# Side-chain replacements in a minibinder against a DUF695 protein

The target is a bacterial DUF695 domain-containing protein, possibly a single domain of it. Its binding site consists of strands bordered by loops and helical segments.

Target sequence: MIREFFLDKYVFIGLTNLNNGFDAPGIKYFSESDFDIVLSRVQQLGLGIYGIEPWQNGEYYCAVIYEEFTDDPKDPNWYIKVFEDFKKSGQELQYAASYFVPNEILAKDASN

Starting binder, 70 residues: SAEEIREERYKMGREIMEEVIRERGGGLSEDEKEEAIERFAEYLADNYPLIELSRAYAKGDEDVDELLEQ

This is the structural model for those sequences.
């Protein structure tokens, strides 16, 4: 709940959830262009990405986890590289992900 | 299909919640335990992408606690 409110407020604001009913309504999927914005905000806010799960044409495509690349989900090099590789594939993908929001950042937002 | 992936999320959600309820569900009847497992498994399947549930299933207790923080 607190993590999800933070993400909605600071990371997902202004972006379009592509899930128009092809999956359960609580799950967010973003276009390539919106996910580029998501990752930029994640980096700017000092958050992390645990894993990236693109879908294609309303179907599961694959998933990649940070442990395959780094010890730190906040290291932007891992998710920037993976996203660049997906973009180079030329496929139109819809992106779900697992986000890391450090507790100290959640605590700061709660005091504001 | 999306339905097959939701079913997979539900199955993972059940595995997660069976462990949680086994450890934390003292004082519940067996029927109450099953209702809780079912309810939370459906919630997990409807609100978290497969990658997130797969991590919690594979990683154990601390990732599960992060998921249950609602």

All structures and binding effects described here are computed predictions rather than measurements. Target residues are always labelled as such, and all others belong to the binder.

Initially, binder helix 1 lies against target W55 and Y60, and helix 2 meets the target loop around A24. Helix 3 crosses the strands, with backbone hydrogen bonds from L50 and I51 to target E53. Each design is made from, and compared with, the best design so far, and replacements carry forward only where stated.

## The target's strands and neighbouring loops

Provided S1A, I5L, Y48F and I51V are present, the binder's hold on the target is predicted to loosen. The shorter V51 keeps isoleucine's contacts with target G51, E53 and A63 but no longer reaches target I65, which may leave nonpolar surface uncovered. L5 still rests on target W55 and Y60, position 48 stays peripheral, and position 1 loses its backbone hydrogen bond to target E59.

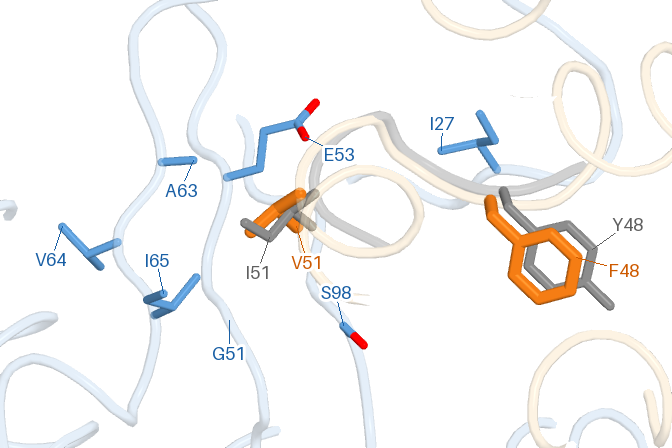
I51V and Y48F, with old side chains in gray, new ones in orange and target residues, including I27, E53 and I65, in blue. The close-ups each come from a single predicted structure, whose polar contacts are dashed; some don't hold up in repeat predictions, and the text doesn't count them.

The I5V and D46A variant is expected to be less able to bind the target. V5 retains both aromatic partners, while A46 keeps the backbone hydrogen bond to target G26 but loses the packing against target A24. Smaller side chains may fill these sites less well.

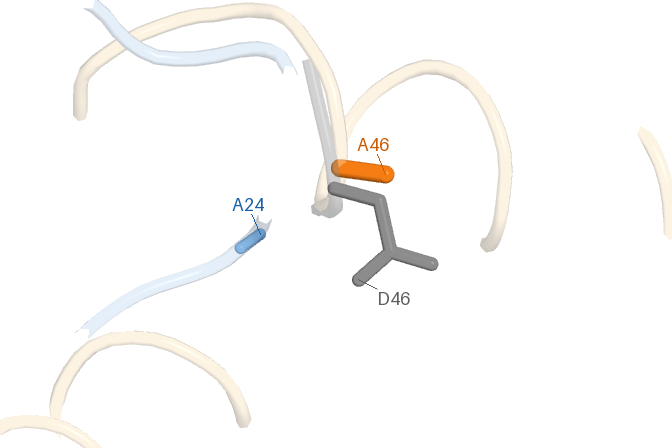
D46A beside target A24.

If the binder receives A45Y, D46T, Y48D and P49Q, it is predicted to bind far less strongly. The original residues end helix 2 and form the following loop, facing target A24, G26 and I27. No reliable bound arrangement emerges, so crowding by tyrosine and the loss of proline's rigidity are only possible explanations.

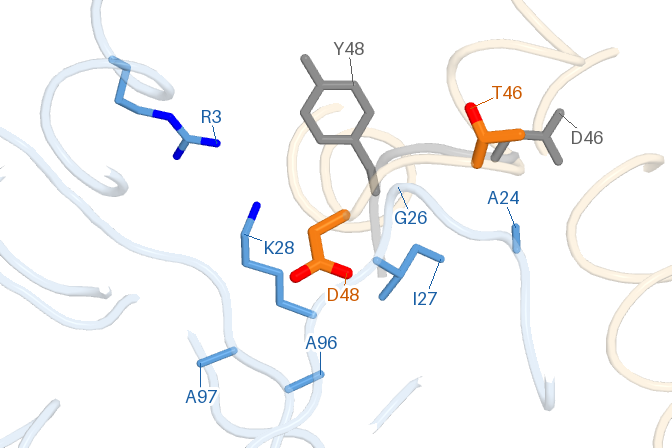
D46T and Y48D laid onto the earlier design's pose, near target R3, A24, G26 and I27.

A2Y with R55L yields a binder modelled to grip the target far less firmly. Beforehand, A2 sits against target W55, while R55 contacts target Y50 and forms a salt bridge with target E67. The variant cannot be placed with confidence. Tyrosine may be too large for the alanine site, and leucine cannot pair with a charge.

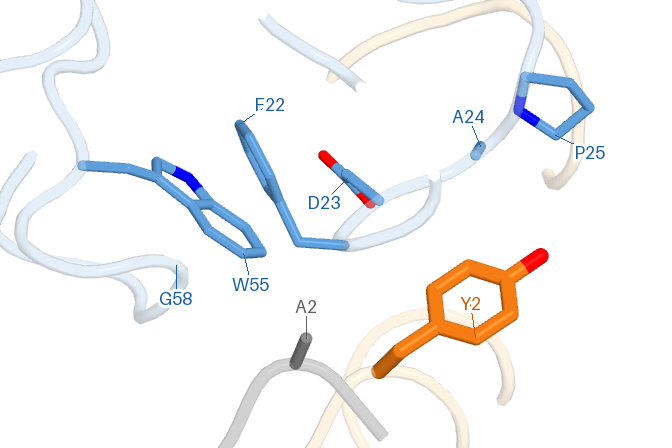
A2Y among target F22, D23, W55 and G58.

For the R6I, I51L, E52N and E66W variant, the computed strength of binding shrinks. R6 and E66 have no stable partners to lose, whereas I51 covers the strands and E52 pairs with target R3. Altered branching at 51 and the missing charge at 52 could both matter, but the new binding geometry is uncertain.

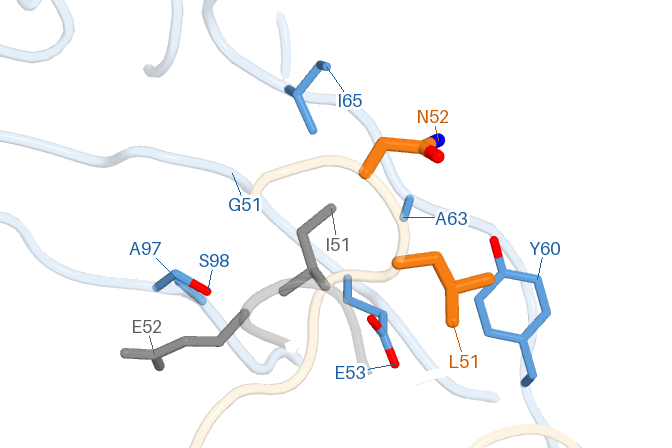
I51L and E52N with target G51, E53, I65 and S98.

With A2V and E52Y present, the binder's hold is predicted to loosen greatly. No dependable pose is found. Valine adds bulk where alanine meets target W55, and tyrosine removes the carboxylate that pairs with target R3, so either replacement could be responsible.

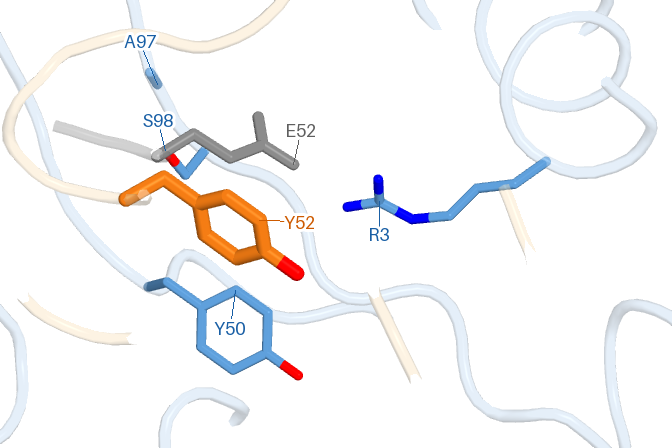
E52Y near target R3, Y50, A97 and S98.

## The binder's body and the interface margins

The I21V, D31E, F40Q and A41S variant is expected to be better able to bind the target. None of these positions in helices 1 and 2 makes lasting target contact, before or after. Elsewhere, P49 gains packing against target A96, and E69 loses a backbone hydrogen bond to target M1. The contacts do not clearly explain the improvement. All four replacements carry forward.

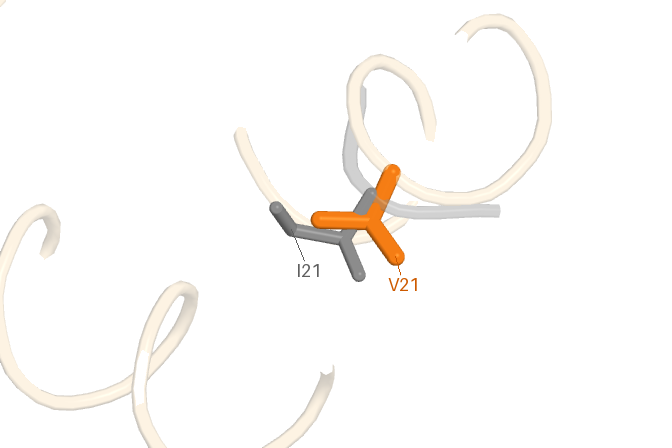
I21V, with no target residue close enough to be drawn.

If this binder is edited by A2L, R9K, E52Q and R55A, it is predicted to bind much less strongly. The replacements affect the small residue against target W55, the salt bridges from R9 to target D23 and from E52 to target R3, and the packing against target Y50. Without a trustworthy pose, the new contacts are unknown.

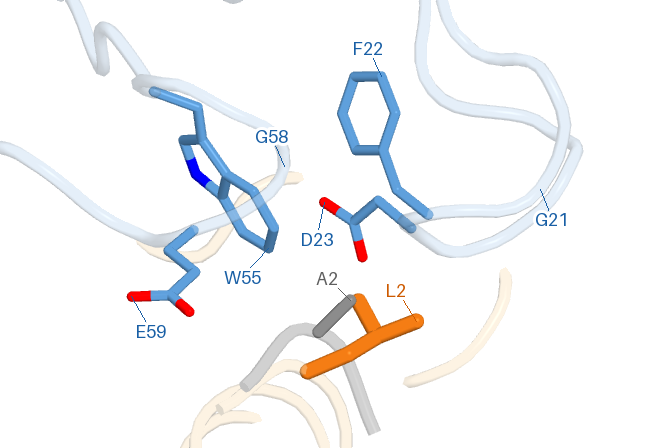
A2L near target F22, D23, W55 and E59.

I5W with Q70F yields a binder expected to grip less firmly. W5 contacts target W55 and Y60 as isoleucine does, but A2 loses its backbone hydrogen bond to target E59 and now meets target D23, suggesting that the large ring displaces the helix tip. F70 gives up only a glancing contact with target M1.

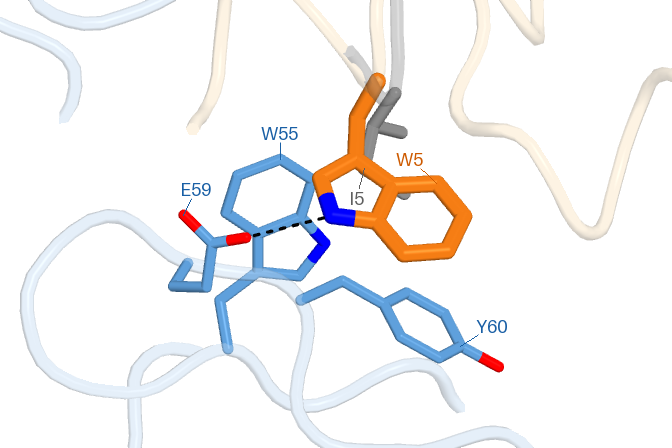
I5W with target W55, E59 and Y60.

For the D46E, Y48R, E52S and K59I variant, predicted binding strength falls sharply. E46 preserves the loop contacts, and R48 remains marginal. S52 still hydrogen-bonds to target S98 but loses the salt bridge to target R3, while I59 loses the one to target E67. The binder shifts, and a new pairing of E62 with target R3 apparently fails to compensate.

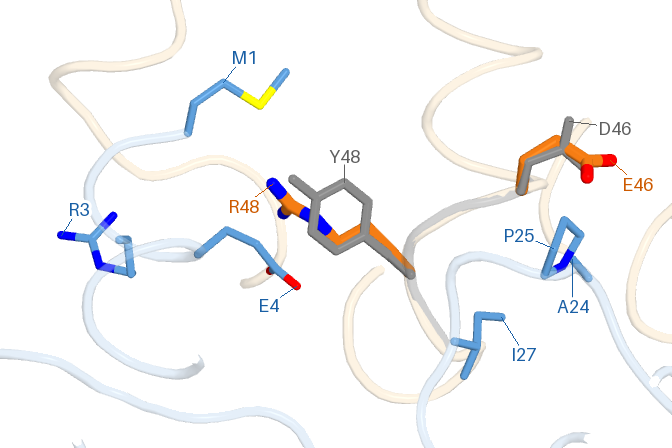
D46E and Y48R near target R3, A24 and I27.

## Binder helix 3 and the surface around target I65

Provided R55W and A56G are present, the binder's hold is predicted to tighten. Where arginine lies against target Y50, tryptophan covers target I65, and nearby Y57 gains packing against target Y50 and Y66. P49 loses its contacts with target I27 and A96. The indole plausibly suits this nonpolar patch, while glycine, which has no steady partner, may help the loop position Y57. Both replacements carry forward.

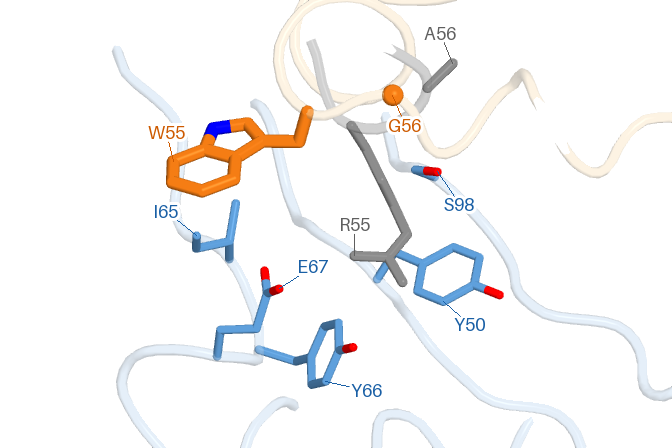
R55W and A56G with target Y50, I65, Y66 and E67.

The S1A, I5V, D46N and I51M variant is expected to be far less able to bind. Position 1 remains marginal, but V5 loses target Y60, N46 loses target A24, and M51 no longer packs against target E53, although its backbone hydrogen bond survives. D63 also releases target M1. Several modest losses of fit may add up.

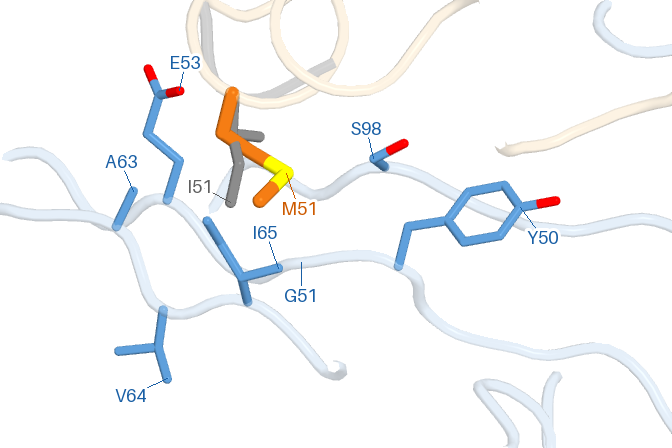
I51M among target G51, E53, A63 and I65.

If the binder receives A36L and W55R, it is predicted to bind less strongly. Position 36 makes no persistent target contact. Arginine exchanges packing against target I65 for a salt bridge with target E67, while Y57 leaves target Y50 and Y66 and E52 loses its hydrogen bond to target S98. The charge pair seems a poor substitute.

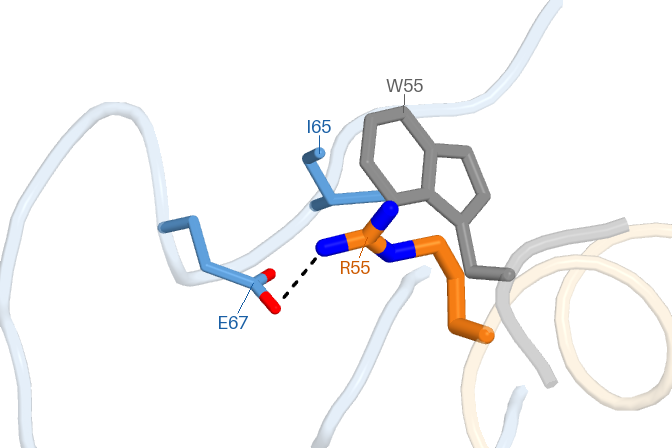
Binder W55R beside target I65 and E67.

G27S with W55R yields a binder modelled to grip less firmly than the best design so far. Position 27 has no stable target partner in either form. Here arginine both touches target I65 and pairs with target E67, so lost contacts do not explain the decline. Its slender chain may cover the patch less effectively than an indole, or serine may disturb its own loop.

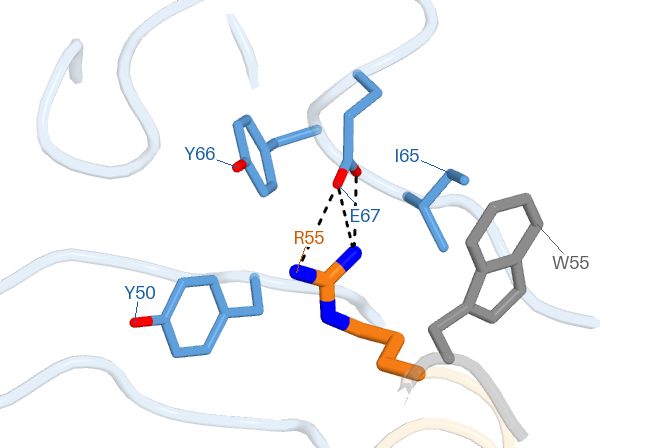
Binder W55R with target Y50, I65, Y66 and E67.

For the D46A, Y48L, W55R and D63E variant, computed binding strength shrinks greatly. L48 stays peripheral, but A46 loses target A24, and R55 meets target Y50 instead of target I65. The longer E63 loses aspartate's hydrogen bonds to the backbone of target M1 and I2, and Y57 disengages from target Y50, Y66 and E67. The large decline may reflect losses in several regions at once.

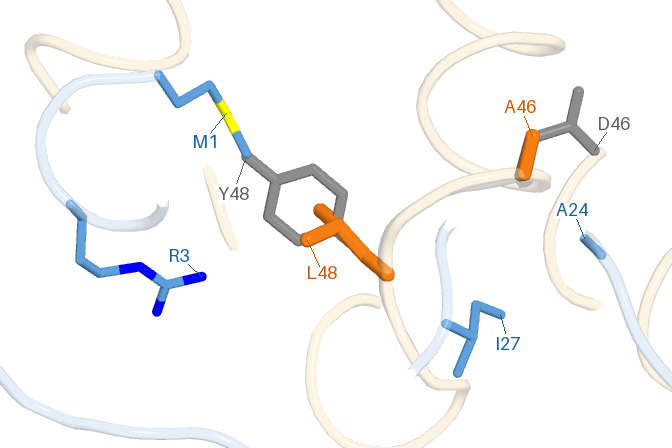
D46A and Y48L near target M1, R3, A24 and I27.

With W55R and D61E present, the binder's hold is expected to loosen. Arginine reaches target Y50, I65 and Y66 and pairs with target E67, but Y57 loses both target tyrosines and E52 loses its hydrogen bond to target S98. Position 61 gives up only a faint contact with target R3. The recurring decline suggests a preference for tryptophan at 55, although W55R is never tested alone.

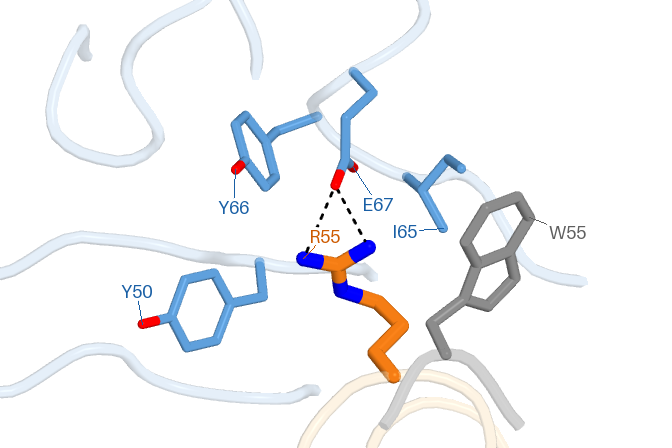
Binder W55R alongside target Y50, I65, Y66 and E67.

The I5T, E52L, W55F and Y57Q variant is predicted to be much less able to bind. Its placement on the target is unresolved. It puts a polar group at the position facing target W55 and Y60, removes the charge opposite target R3, and reduces the aromatic surface available to target Y50, I65 and Y66. Any of these could contribute.

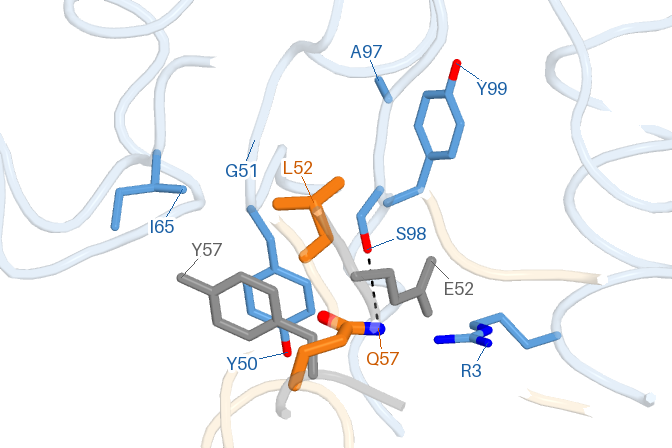
Y57Q and E52L with target R3, Y50, I65 and S98.

Combining N47G, L50V, I51Y and Y57Q yields a binder expected to grip far less firmly. Beforehand, N47 only grazes the target, whereas L50 rests on target Y60, I51 on the strands and Y57 on target Y50 and Y66. Tyrosine may overfill the site at 51, and glutamine lacks the ring at 57, but no reliable pose is available to confirm either explanation.

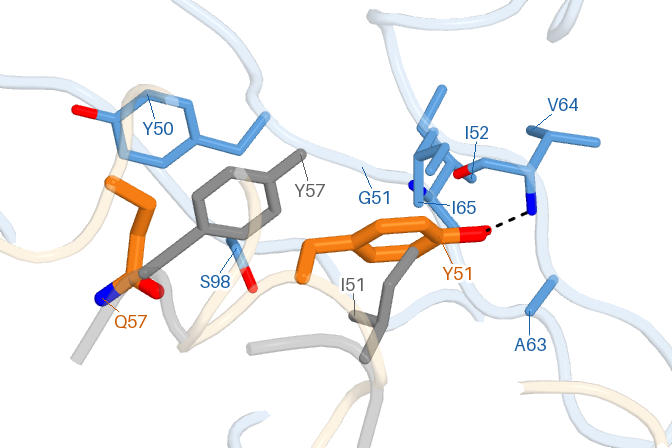
I51Y and Y57Q near target Y50, G51, A63 and I65.

## The whole interface

The best design overall carries I21V, D31E, F40Q, A41S, R55W and A56G. It is predicted to bind far better than the starting design, and its interface is modelled with confidence.

Final binder: SAEEIREERYKMGREIMEEVVRERGGGLSEEEKEEAIERQSEYLADNYPLIELSWGYAKGDEDVDELLEQ

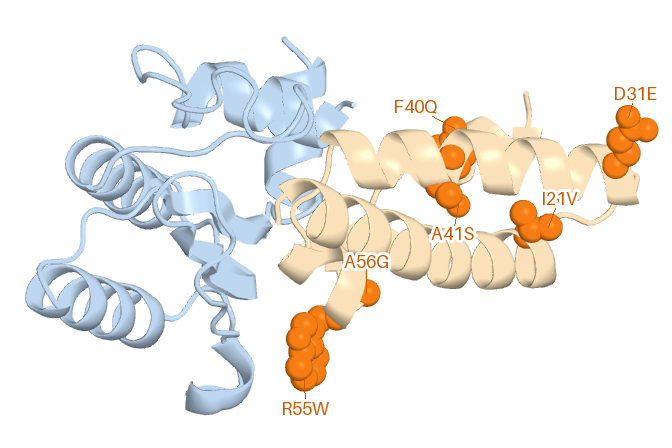
The final complex, with the target in pale blue, the binder in pale orange and side chains that differ from the start as orange spheres.

The predictions favor a binder with closely fitted nonpolar side chains: a small alanine at 2 against target W55, isoleucine at 5 against target W55 and Y60, leucine at 50 beside target Y60, and isoleucine at 51 across target G51, E53, A63 and I65. Next to these, they favor tryptophan at 55 over target I65, together with glycine at 56 and a tyrosine at 57 that reaches target Y50 and Y66.

Around this packing, the favored design matches charges, with R9 opposite target D23 and E52 opposite target R3. It keeps aspartate at 46 against target A24 and at 63 against the backbone of target M1 and I2, along with binder backbone hydrogen bonds to target G26, E53 and E59.

The predictions disfavor designs that enlarge position 2, reshape either isoleucine, neutralize E52, return arginine to 55 or remove the ring at 57. Because every replacement is tested alongside others, these preferences for individual positions remain inferences.